Q: A phenylalanine on one helix of the target, a bacterial winged helix DNA-binding domain protein, marks a site it shares with prolines and aliphatic side chains. I have an 86-residue minibinder for that site.

The target: MMSYGKALFFVLNGAGVLIMIQDPQPQRYLTDADELVFLVEEVPRKLRRLFDSSTARFGLTRTQWRALAYMFRTPGLTQTELAKCLELERASVGRVIDQLEEADYVVRRAVKGNRRVWTLHLLPKAIRILPALRSEADTVYARLLAGIPAADLITVKNLLAAMSANLE

The starting binder: MTQEERDKELMKFSSEIIEPYVKELDEKDPQFLFSLSGDEVNELVENKSQEMKAKYGFNDEDKYFFMYLFLVAIHDYRVEKAEENQ

Predicted starting complex, target first:
């Protein structure tokens, strides 16, 4: 006779008092897959918060830090290539580059023979802080990965890669 | 020495030390610079930075300067060689 809404359920406790209980179907609202997905979303949020806290003394956002790291690893990146690395729109990357250039971290350099194509290069100010930023990142990662055996880390990496591939 | 003076010296050494070193490596093995792994880059940087530390008193943080400047020199060399072949 429960045709539309949730029914109210009552039980007698040990003292004979009628008490109301919630609908006794909790597994149909949350599954093991839901719990996994929730954790997959929670870890990056917590990690970002720790990174922002750890890098605050340099005045850099996580996006700015990632941009500097990509430029360090791959000299001669263009804005379009950096946008692809950061998974950002070209206009958003342009603003990040402008911020870093204004702060004397980055300079645009003309490609030989093509003065309208610019590559991105680190200035000494950025190169000096990258080792400290690397050290802060390693500290955050050590905290994240504490107590996890190396074999389990390999398994987690492979499983996350498989999940990412399933969503292509 | 101020940090600014130190940075200027490090940049100067790119053109005077690192760039000739990249050319030397290419002359010994013309395929070497095109197939470098990250581990090989780390080893070359470590060896050159030890020389610079001993000779000029640079510290461990200067090693990351050498890493970046070395990667830039390799990139510029590869671009130059590609242009010469066309």
């Amino acid at each position: 006779m429960m045709s539309y809404g949730k029914a109210l359920f009552f039980v007698l406790n040990g003292a004979g008092v009628l008490i109301m209980i919630q609908d006794p179907q909790p597994q149909r609202y949350l599954t093991d897959a839901d719990e996994l997905v929730f954790l997959v979303e929670e870890v990056p949020r917590k990690l970002r918060r720790l990174f922002d806290s750890s890098t605050a003394r340099f005045g850099l956002t996580r996006t700015q830090w990632r941009a500097l790291a990509y430029m360090f690893r791959t000299p001669g990146l263009t804005q379009t290539e950096l946008a692809k690395c950061l998974e950002l729109e070209r206009a958003s990357v342009g603003r990040v580059i402008d911020q870093l250039e204004e702060a004397d971290y980055v300079v645009r350099r003309a490609v030989k023979g093509n003065r309208r194509v610019w590559t991105l290069h680190l200035l000494p100010k950025a190169i000096r802080i990258l080792p400290a930023l690397r050290s802060e990142a390693d500290t955050v990662y050590a905290r994240l990965l504490a107590g996890i055996p190396a074999a389990d880390l390999i398994t987690v990496k492979n499983l996350l890669a498989a999940m990412s591939a399933n969503l292509e | 020495m101020t940090q600014e003076e130190r940075d200027k010296e490090l940049m100067k050494f790119s053109s005077e030390i690192i760039e000739p070193y990249v050319k030397e490596l290419d002359e010994k093995d013309p395929q070497f610079l095109f197939s470098l792994s990250g581990d090989e880059v780390n080893e070359l940087v470590e060896n050159k930075s030890q020389e610079m530390k001993a000779k000029y008193g640079f510290n461990d943080e200067d090693k990351y300067f050498f890493m970046y400047l070395f990667l830039v020199a390799i990139h510029d060399y590869r671009v130059e060689k590609a242009e010469e072949n066309q």

How do they meet?

A: The structures here are modeled, so every effect on binding is a prediction rather than a measurement. The binder's fourth helix lies across target Phe72, Pro75 and Ile127, while its first helix reaches target Pro124 and Arg128. Each variant is compared with the reference, the best design so far.

Q: How would binding shift on changing binder leucine 71 to glutamate and aspartate 76 to tryptophan?

A: It would likely weaken greatly. Binder Leu71 rests on target Pro75, while binder Asp76 has no stable partner. The variant cannot be placed reliably. A charge beside that nonpolar ring may be costly, but either change could be responsible.

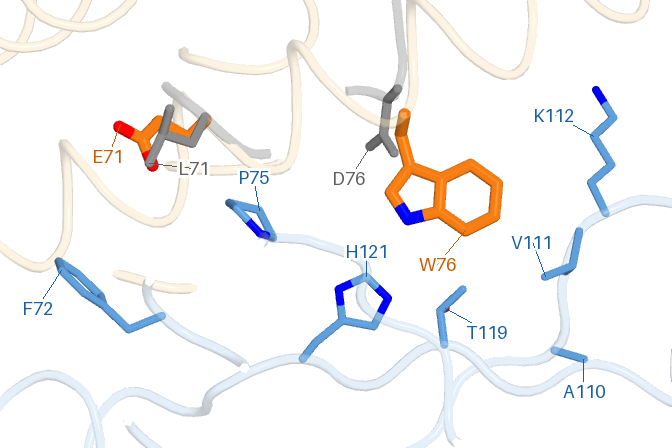
Leucine 71 to glutamate and aspartate 76 to tryptophan near target Phe72 and Pro75, with old side chains gray, new ones orange and target residues blue. In every panel, a dashed line is a polar contact in that particular model; the text follows the consensus of the predictions, so the two can differ.

Q: Is binding better or worse with aspartate 7 to glutamate and aspartate 76 to leucine?

A: Far worse, by prediction. Binder Asp7 touches target Pro124 and forms a salt bridge with Arg128. Glutamate keeps the charge with longer reach, but no dependable arrangement emerges to explain the drop.

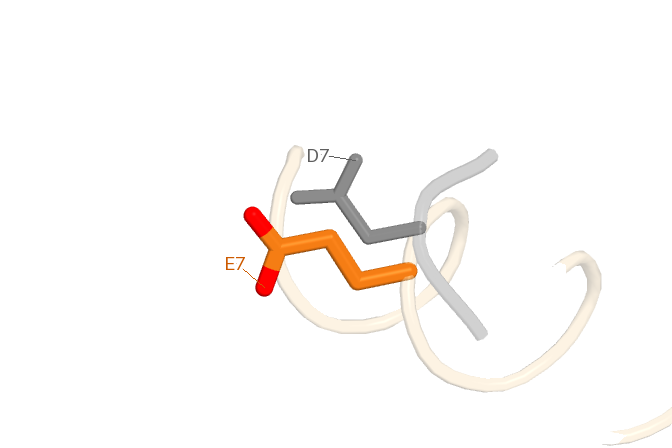
Aspartate 7 to glutamate, with the old binder overlaid on the new pose.

Q: Does phenylalanine 65 to methionine reduce affinity?

A: No, predicted affinity increases, and this becomes the reference. Binder Met65 keeps the ring's contacts with target Pro124 and Ile127 but not Arg128, and binder Asp7 leaves Pro124. A flexible nonpolar chain may fit this surface more easily than a rigid ring.

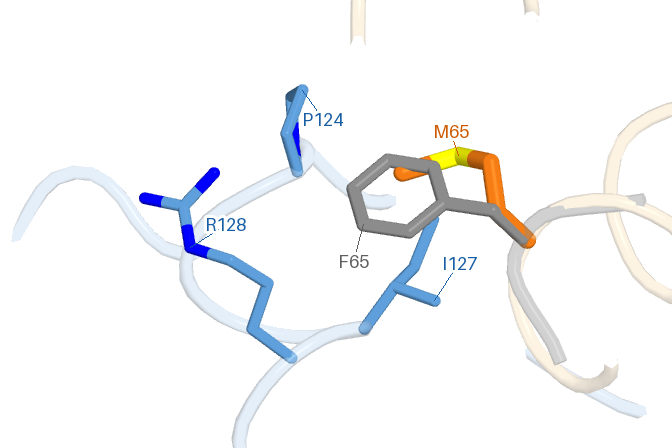
Phenylalanine 65 to methionine beside target Pro124, Ile127 and Arg128.

Q: Stronger or weaker for arginine 6 to lysine?

A: Weaker in the prediction, so the reference stands. Neither side chain holds onto the target, and the contacts offer no explanation.

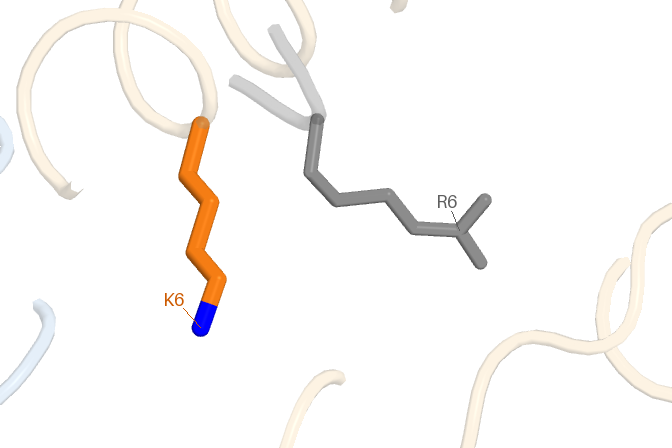
Arginine 6 to lysine, with no target residue close enough to draw.

Q: I only have budget for improvements. Does arginine 6 to lysine with serine 49 to alanine qualify?

A: It qualifies; predicted binding goes up, and both changes carry forward. Neither position engages the target, but binder Asp60 now meets target Pro131, and binder Leu71 reaches target Phe72. Since lysine alone fares worse, the gain points to alanine, which may stabilize the binder's third helix.

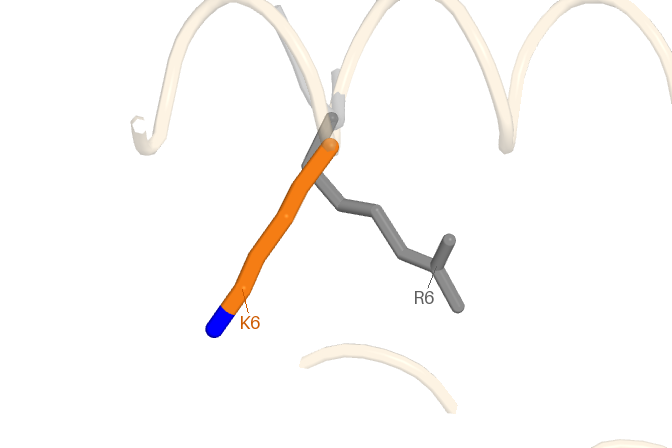
Arginine 6 to lysine in the paired variant, with no target residue nearby.

Q: Tell me if aspartate 7 to proline with methionine 65 to leucine compromises binding.

A: Yes, modeled binding suffers badly. Binder position 7 loses its salt bridge to target Arg128, and binder Leu65 keeps target Ile127 but misses Pro124. Binder Leu71 also leaves target Phe72. Proline may distort the first helix, though its effect cannot be separated from leucine's.

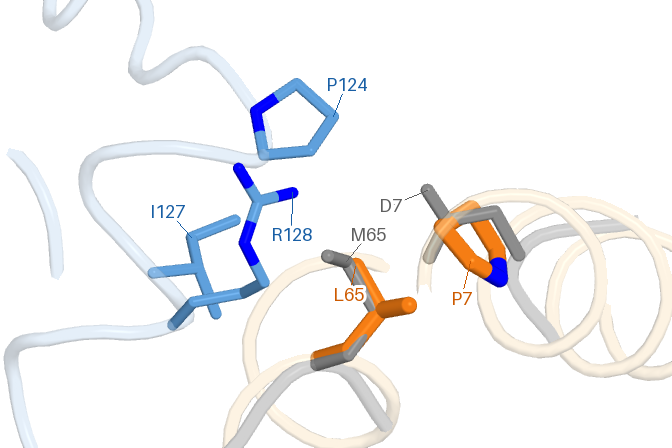
Aspartate 7 to proline and methionine 65 to leucine near target Pro124, Ile127 and Arg128.

Q: What would tyrosine 68 to glutamine and valine 72 to tryptophan do to binding?

A: It would probably weaken sharply. Binder Tyr68 lies against target Phe72, Pro75, Leu122 and Ile127 and hydrogen-bonds to the Leu122 backbone, while binder Val72 touches target Pro75. The variant finds no convincing placement, perhaps through losing the central ring, crowding from tryptophan, or both.

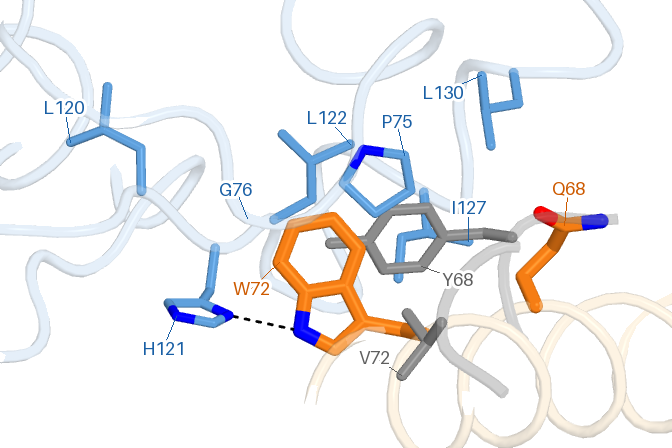
Tyrosine 68 to glutamine and valine 72 to tryptophan near target Pro75, Leu122 and Ile127.

Q: I'm deciding whether to order glutamate 61 to tryptophan with tyrosine 64 to phenylalanine. Better or worse?

A: Much worse; expected binding drops. Binder Trp61 lacks glutamate's contact with target Arg128, and binder Phe64 keeps target Phe72 but loses Leu130 and Pro131. Binder Asp7 regains target Pro124, yet binder Asp60 leaves target Pro131, and binder Met67 and Leu71 leave target Phe72. Together the changes seem to loosen the fourth helix's fit.

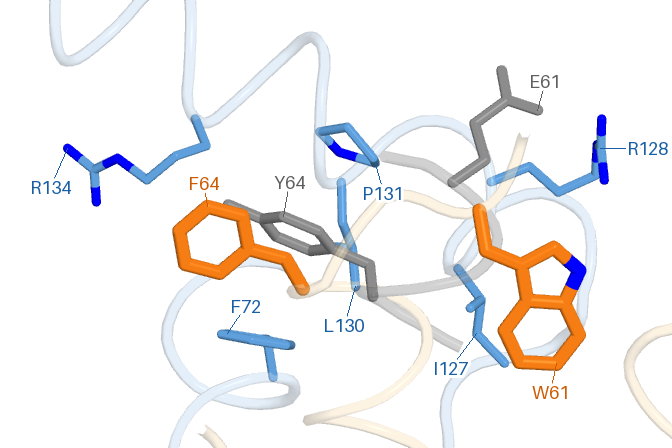
Glutamate 61 to tryptophan and tyrosine 64 to phenylalanine near target Phe72, Arg128 and Pro131.

Q: Does affinity fall with lysine 28 to alanine and phenylalanine 58 to tryptophan?

A: No, computed affinity rises greatly, and both join the reference. Position 28 in the binder's first helix and position 58 in a loop make no lasting target contact before or after. An effect on the binder's own fold is possible, but neither change can take the credit alone.

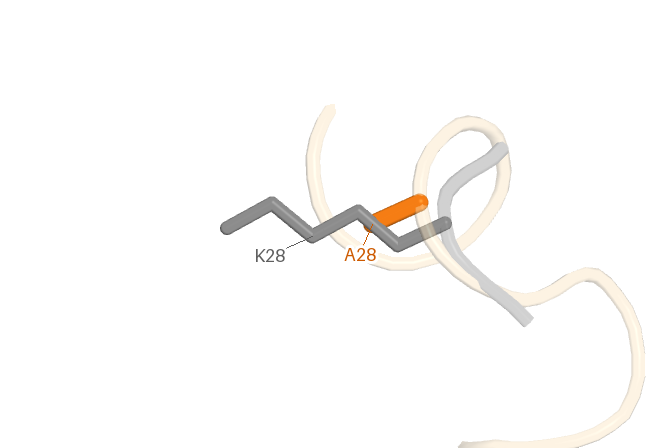
Lysine 28 to alanine, with no target residue in range.

Q: Pick the word for tyrosine 64 to isoleucine: stronger or weaker?

A: Weaker, by a wide predicted margin. Binder Ile64 retains target Phe72, Leu130 and Pro131 and even adds Ile127, so lost partners do not explain it. Tyrosine's shape and hydroxyl may both matter, which would also fit the phenylalanine variant.

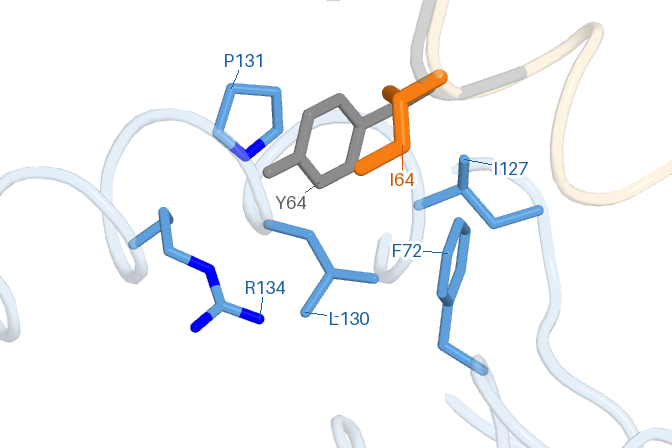
Tyrosine 64 to isoleucine among target Phe72, Ile127, Leu130 and Pro131.

Q: Does tyrosine 68 to phenylalanine with leucine 71 to methionine earn a place in my budget?

A: It doesn't; predicted binding goes down. Binder Phe68 preserves the ring's packing but has no hydroxyl to bond with the backbone of target Leu122. Binder Met71 keeps target Phe72 and Pro75 and adds Arg73. The missing hydrogen bond is the likelier cause.

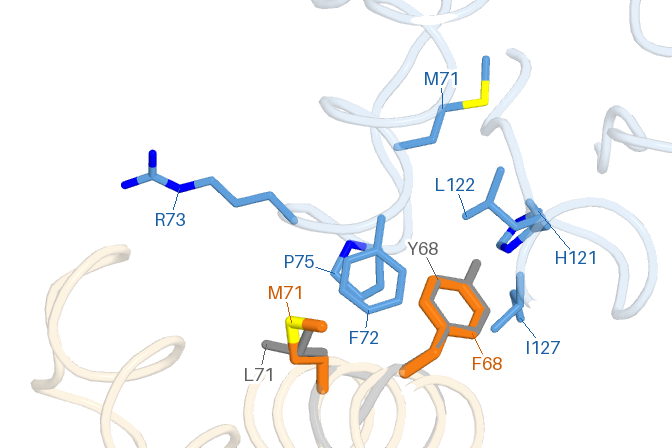
Tyrosine 68 to phenylalanine and leucine 71 to methionine near target Phe72, Pro75 and Leu122.

Q: Is binding compromised by glutamate 16 to lysine and valine 72 to histidine?

A: No, it is predicted to stay about level. Binder position 16 stays off the target, and binder His72 touches target Pro75 as valine does. Binder His75 loses its hydrogen bond to that proline's backbone, with no evident net cost. Neither change is kept.

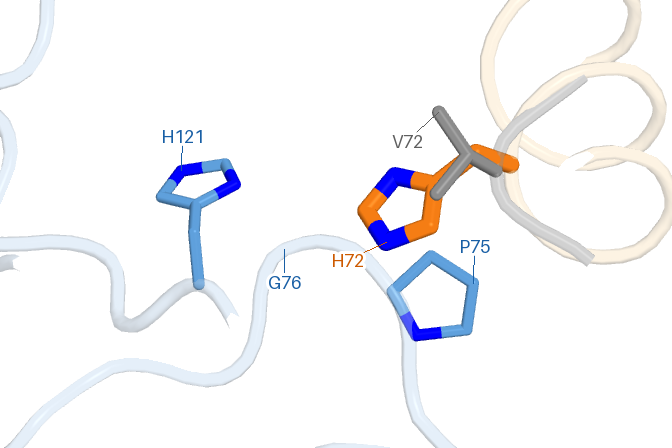
Valine 72 to histidine beside target Pro75, Gly76 and His121.

Q: How would binding move with serine 37 to asparagine and valine 41 to threonine?

A: It would probably not move, and the reference stays. These binder positions, in a loop and the third helix, have no consistent target partner in either form.

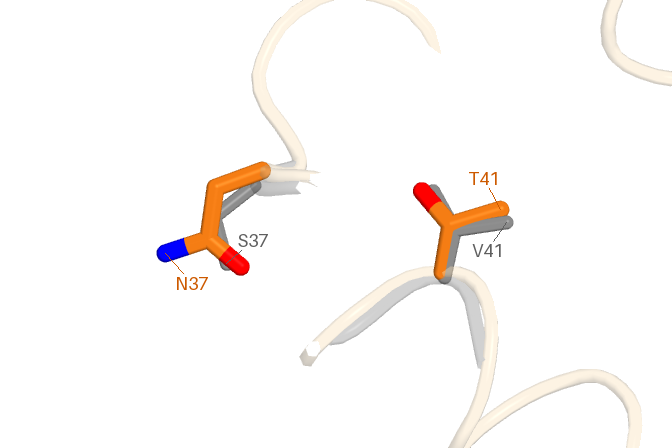
Serine 37 to asparagine and valine 41 to threonine, with no target residue nearby.

Q: Would aspartate 7 to isoleucine with asparagine 42 to tyrosine bind better or worse?

A: Neither; the prediction is about the same, so they are left out. Binder Ile7 keeps target Pro124 but gives up the Arg128 salt bridge. Binder Tyr42 leans on target Arg73, which asparagine only grazes. The bridge may be dispensable, or the new packing may offset its loss.

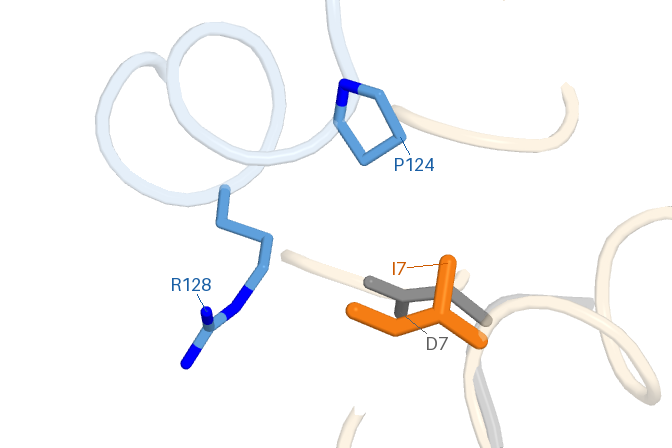
Aspartate 7 to isoleucine beside target Pro124 and Arg128.

Q: Does leucine 71 to proline lower affinity?

A: Yes, predicted affinity falls steeply. Binder position 71 lets go of target Phe72 and Pro75, and the whole binder shifts. Its first helix picks up target Arg109, Leu123 and Pro124, but the salt bridges to target Arg128 and Arg73 break. Proline lacks a backbone amide hydrogen and probably disrupts the fourth helix.

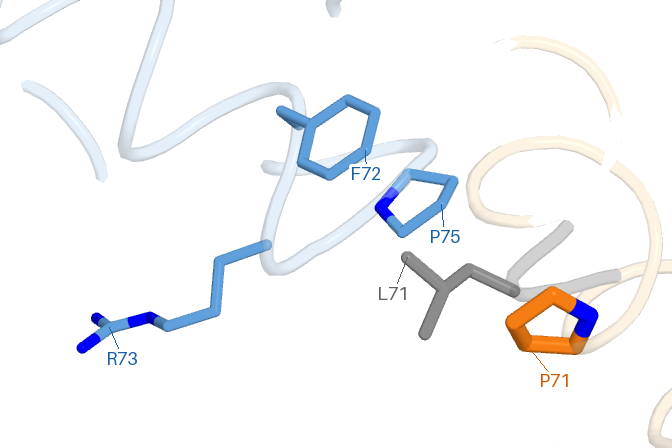
Leucine 71 to proline near target Phe72, Arg73 and Pro75.

Q: Stronger or weaker with asparagine 42 to histidine and leucine 71 to arginine?

A: Neither; modeled binding is about equal, and the reference holds. Binder Arg71 loses target Phe72 but keeps Pro75, lies along Arg73 and hydrogen-bonds to its backbone, which may compensate. Binder His42 makes no stable contact, and binder Asp39 loses its salt bridge to target Arg73.

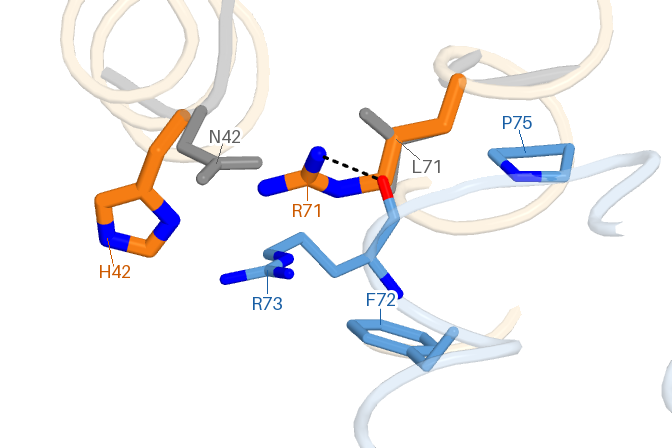
Asparagine 42 to histidine and leucine 71 to arginine near target Phe72, Arg73 and Pro75.

Q: Does aspartate 60 to lysine with methionine 65 to tyrosine qualify as an improvement?

A: It doesn't; expected binding plunges. In the reference, binder Asp60 meets target Pro131, and binder Met65 covers target Pro124 and Ile127. The variant has no trustworthy pose. A ring at 65 may fit poorly, as phenylalanine suggests, but the charge reversal could also contribute.

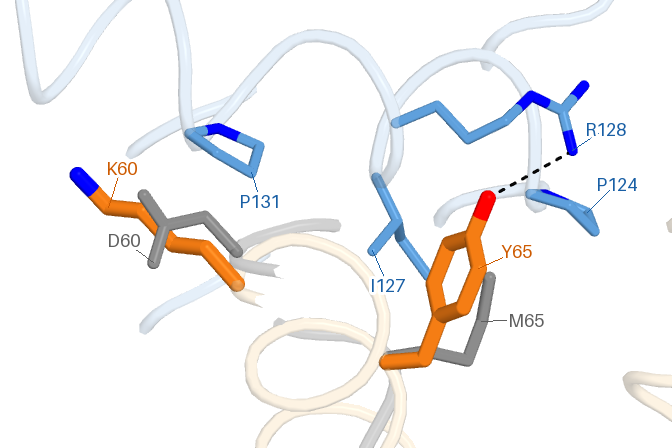
Aspartate 60 to lysine and methionine 65 to tyrosine near target Pro124, Ile127 and Pro131.

Q: Tell me if aspartate 39 to asparagine with leucine 71 to methionine harms binding.

A: No, predicted binding is intact, though no better. Binder Asn39 loses the salt bridge to target Arg73, while binder Met71 touches that arginine as well as target Phe72 and Pro75. Methionine's tolerance here supports blaming the earlier drop on binder Phe68.

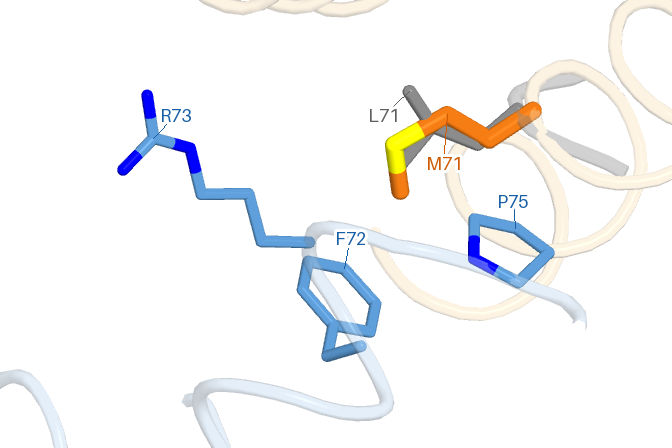
Leucine 71 to methionine beside target Phe72, Arg73 and Pro75.

Q: Which design comes out best overall?

A: The one combining arginine 6 to lysine, lysine 28 to alanine, serine 49 to alanine, phenylalanine 58 to tryptophan and phenylalanine 65 to methionine. It is predicted to bind far better than the start, with a confidently modeled interface.

Its sequence: MTQEEKDKELMKFSSEIIEPYVKELDEADPQFLFSLSGDEVNELVENKAQEMKAKYGWNDEDKYMFMYLFLVAIHDYRVEKAEENQ

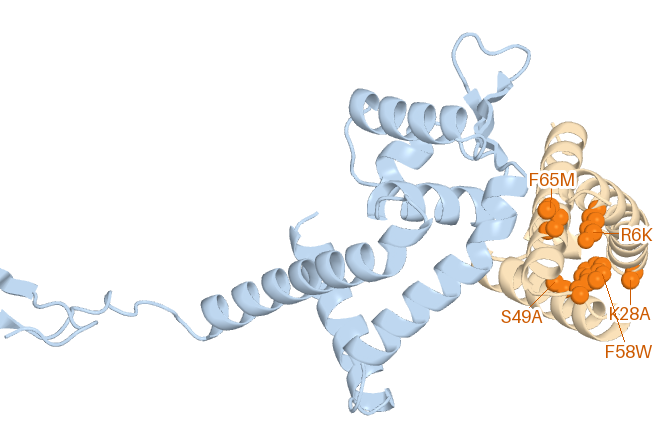
The final complex, with the target pale blue, the binder pale orange and side chains that differ from the start as orange spheres.

Q: What does this target want from a binder?

A: The predictions favor a helix with a largely nonpolar face. Binder Tyr64 covers target Phe72, Leu130 and Pro131, and binder Tyr68 combines ring packing with a hydrogen bond to the backbone of target Leu122. Flexible methionine at binder 65 suits target Pro124 and Ile127, while binder Leu71, Val72 and His75 gather around target Pro75. Methionine or arginine at binder 71 and histidine at 72 are tolerated in paired variants, as is losing a peripheral salt bridge.

Away from the interface, the predictions favor binder Ala49 and the pairing of Ala28 with Trp58. They disfavor replacing either interface tyrosine, placing an aromatic ring at binder 65, and putting proline at the helical contact positions.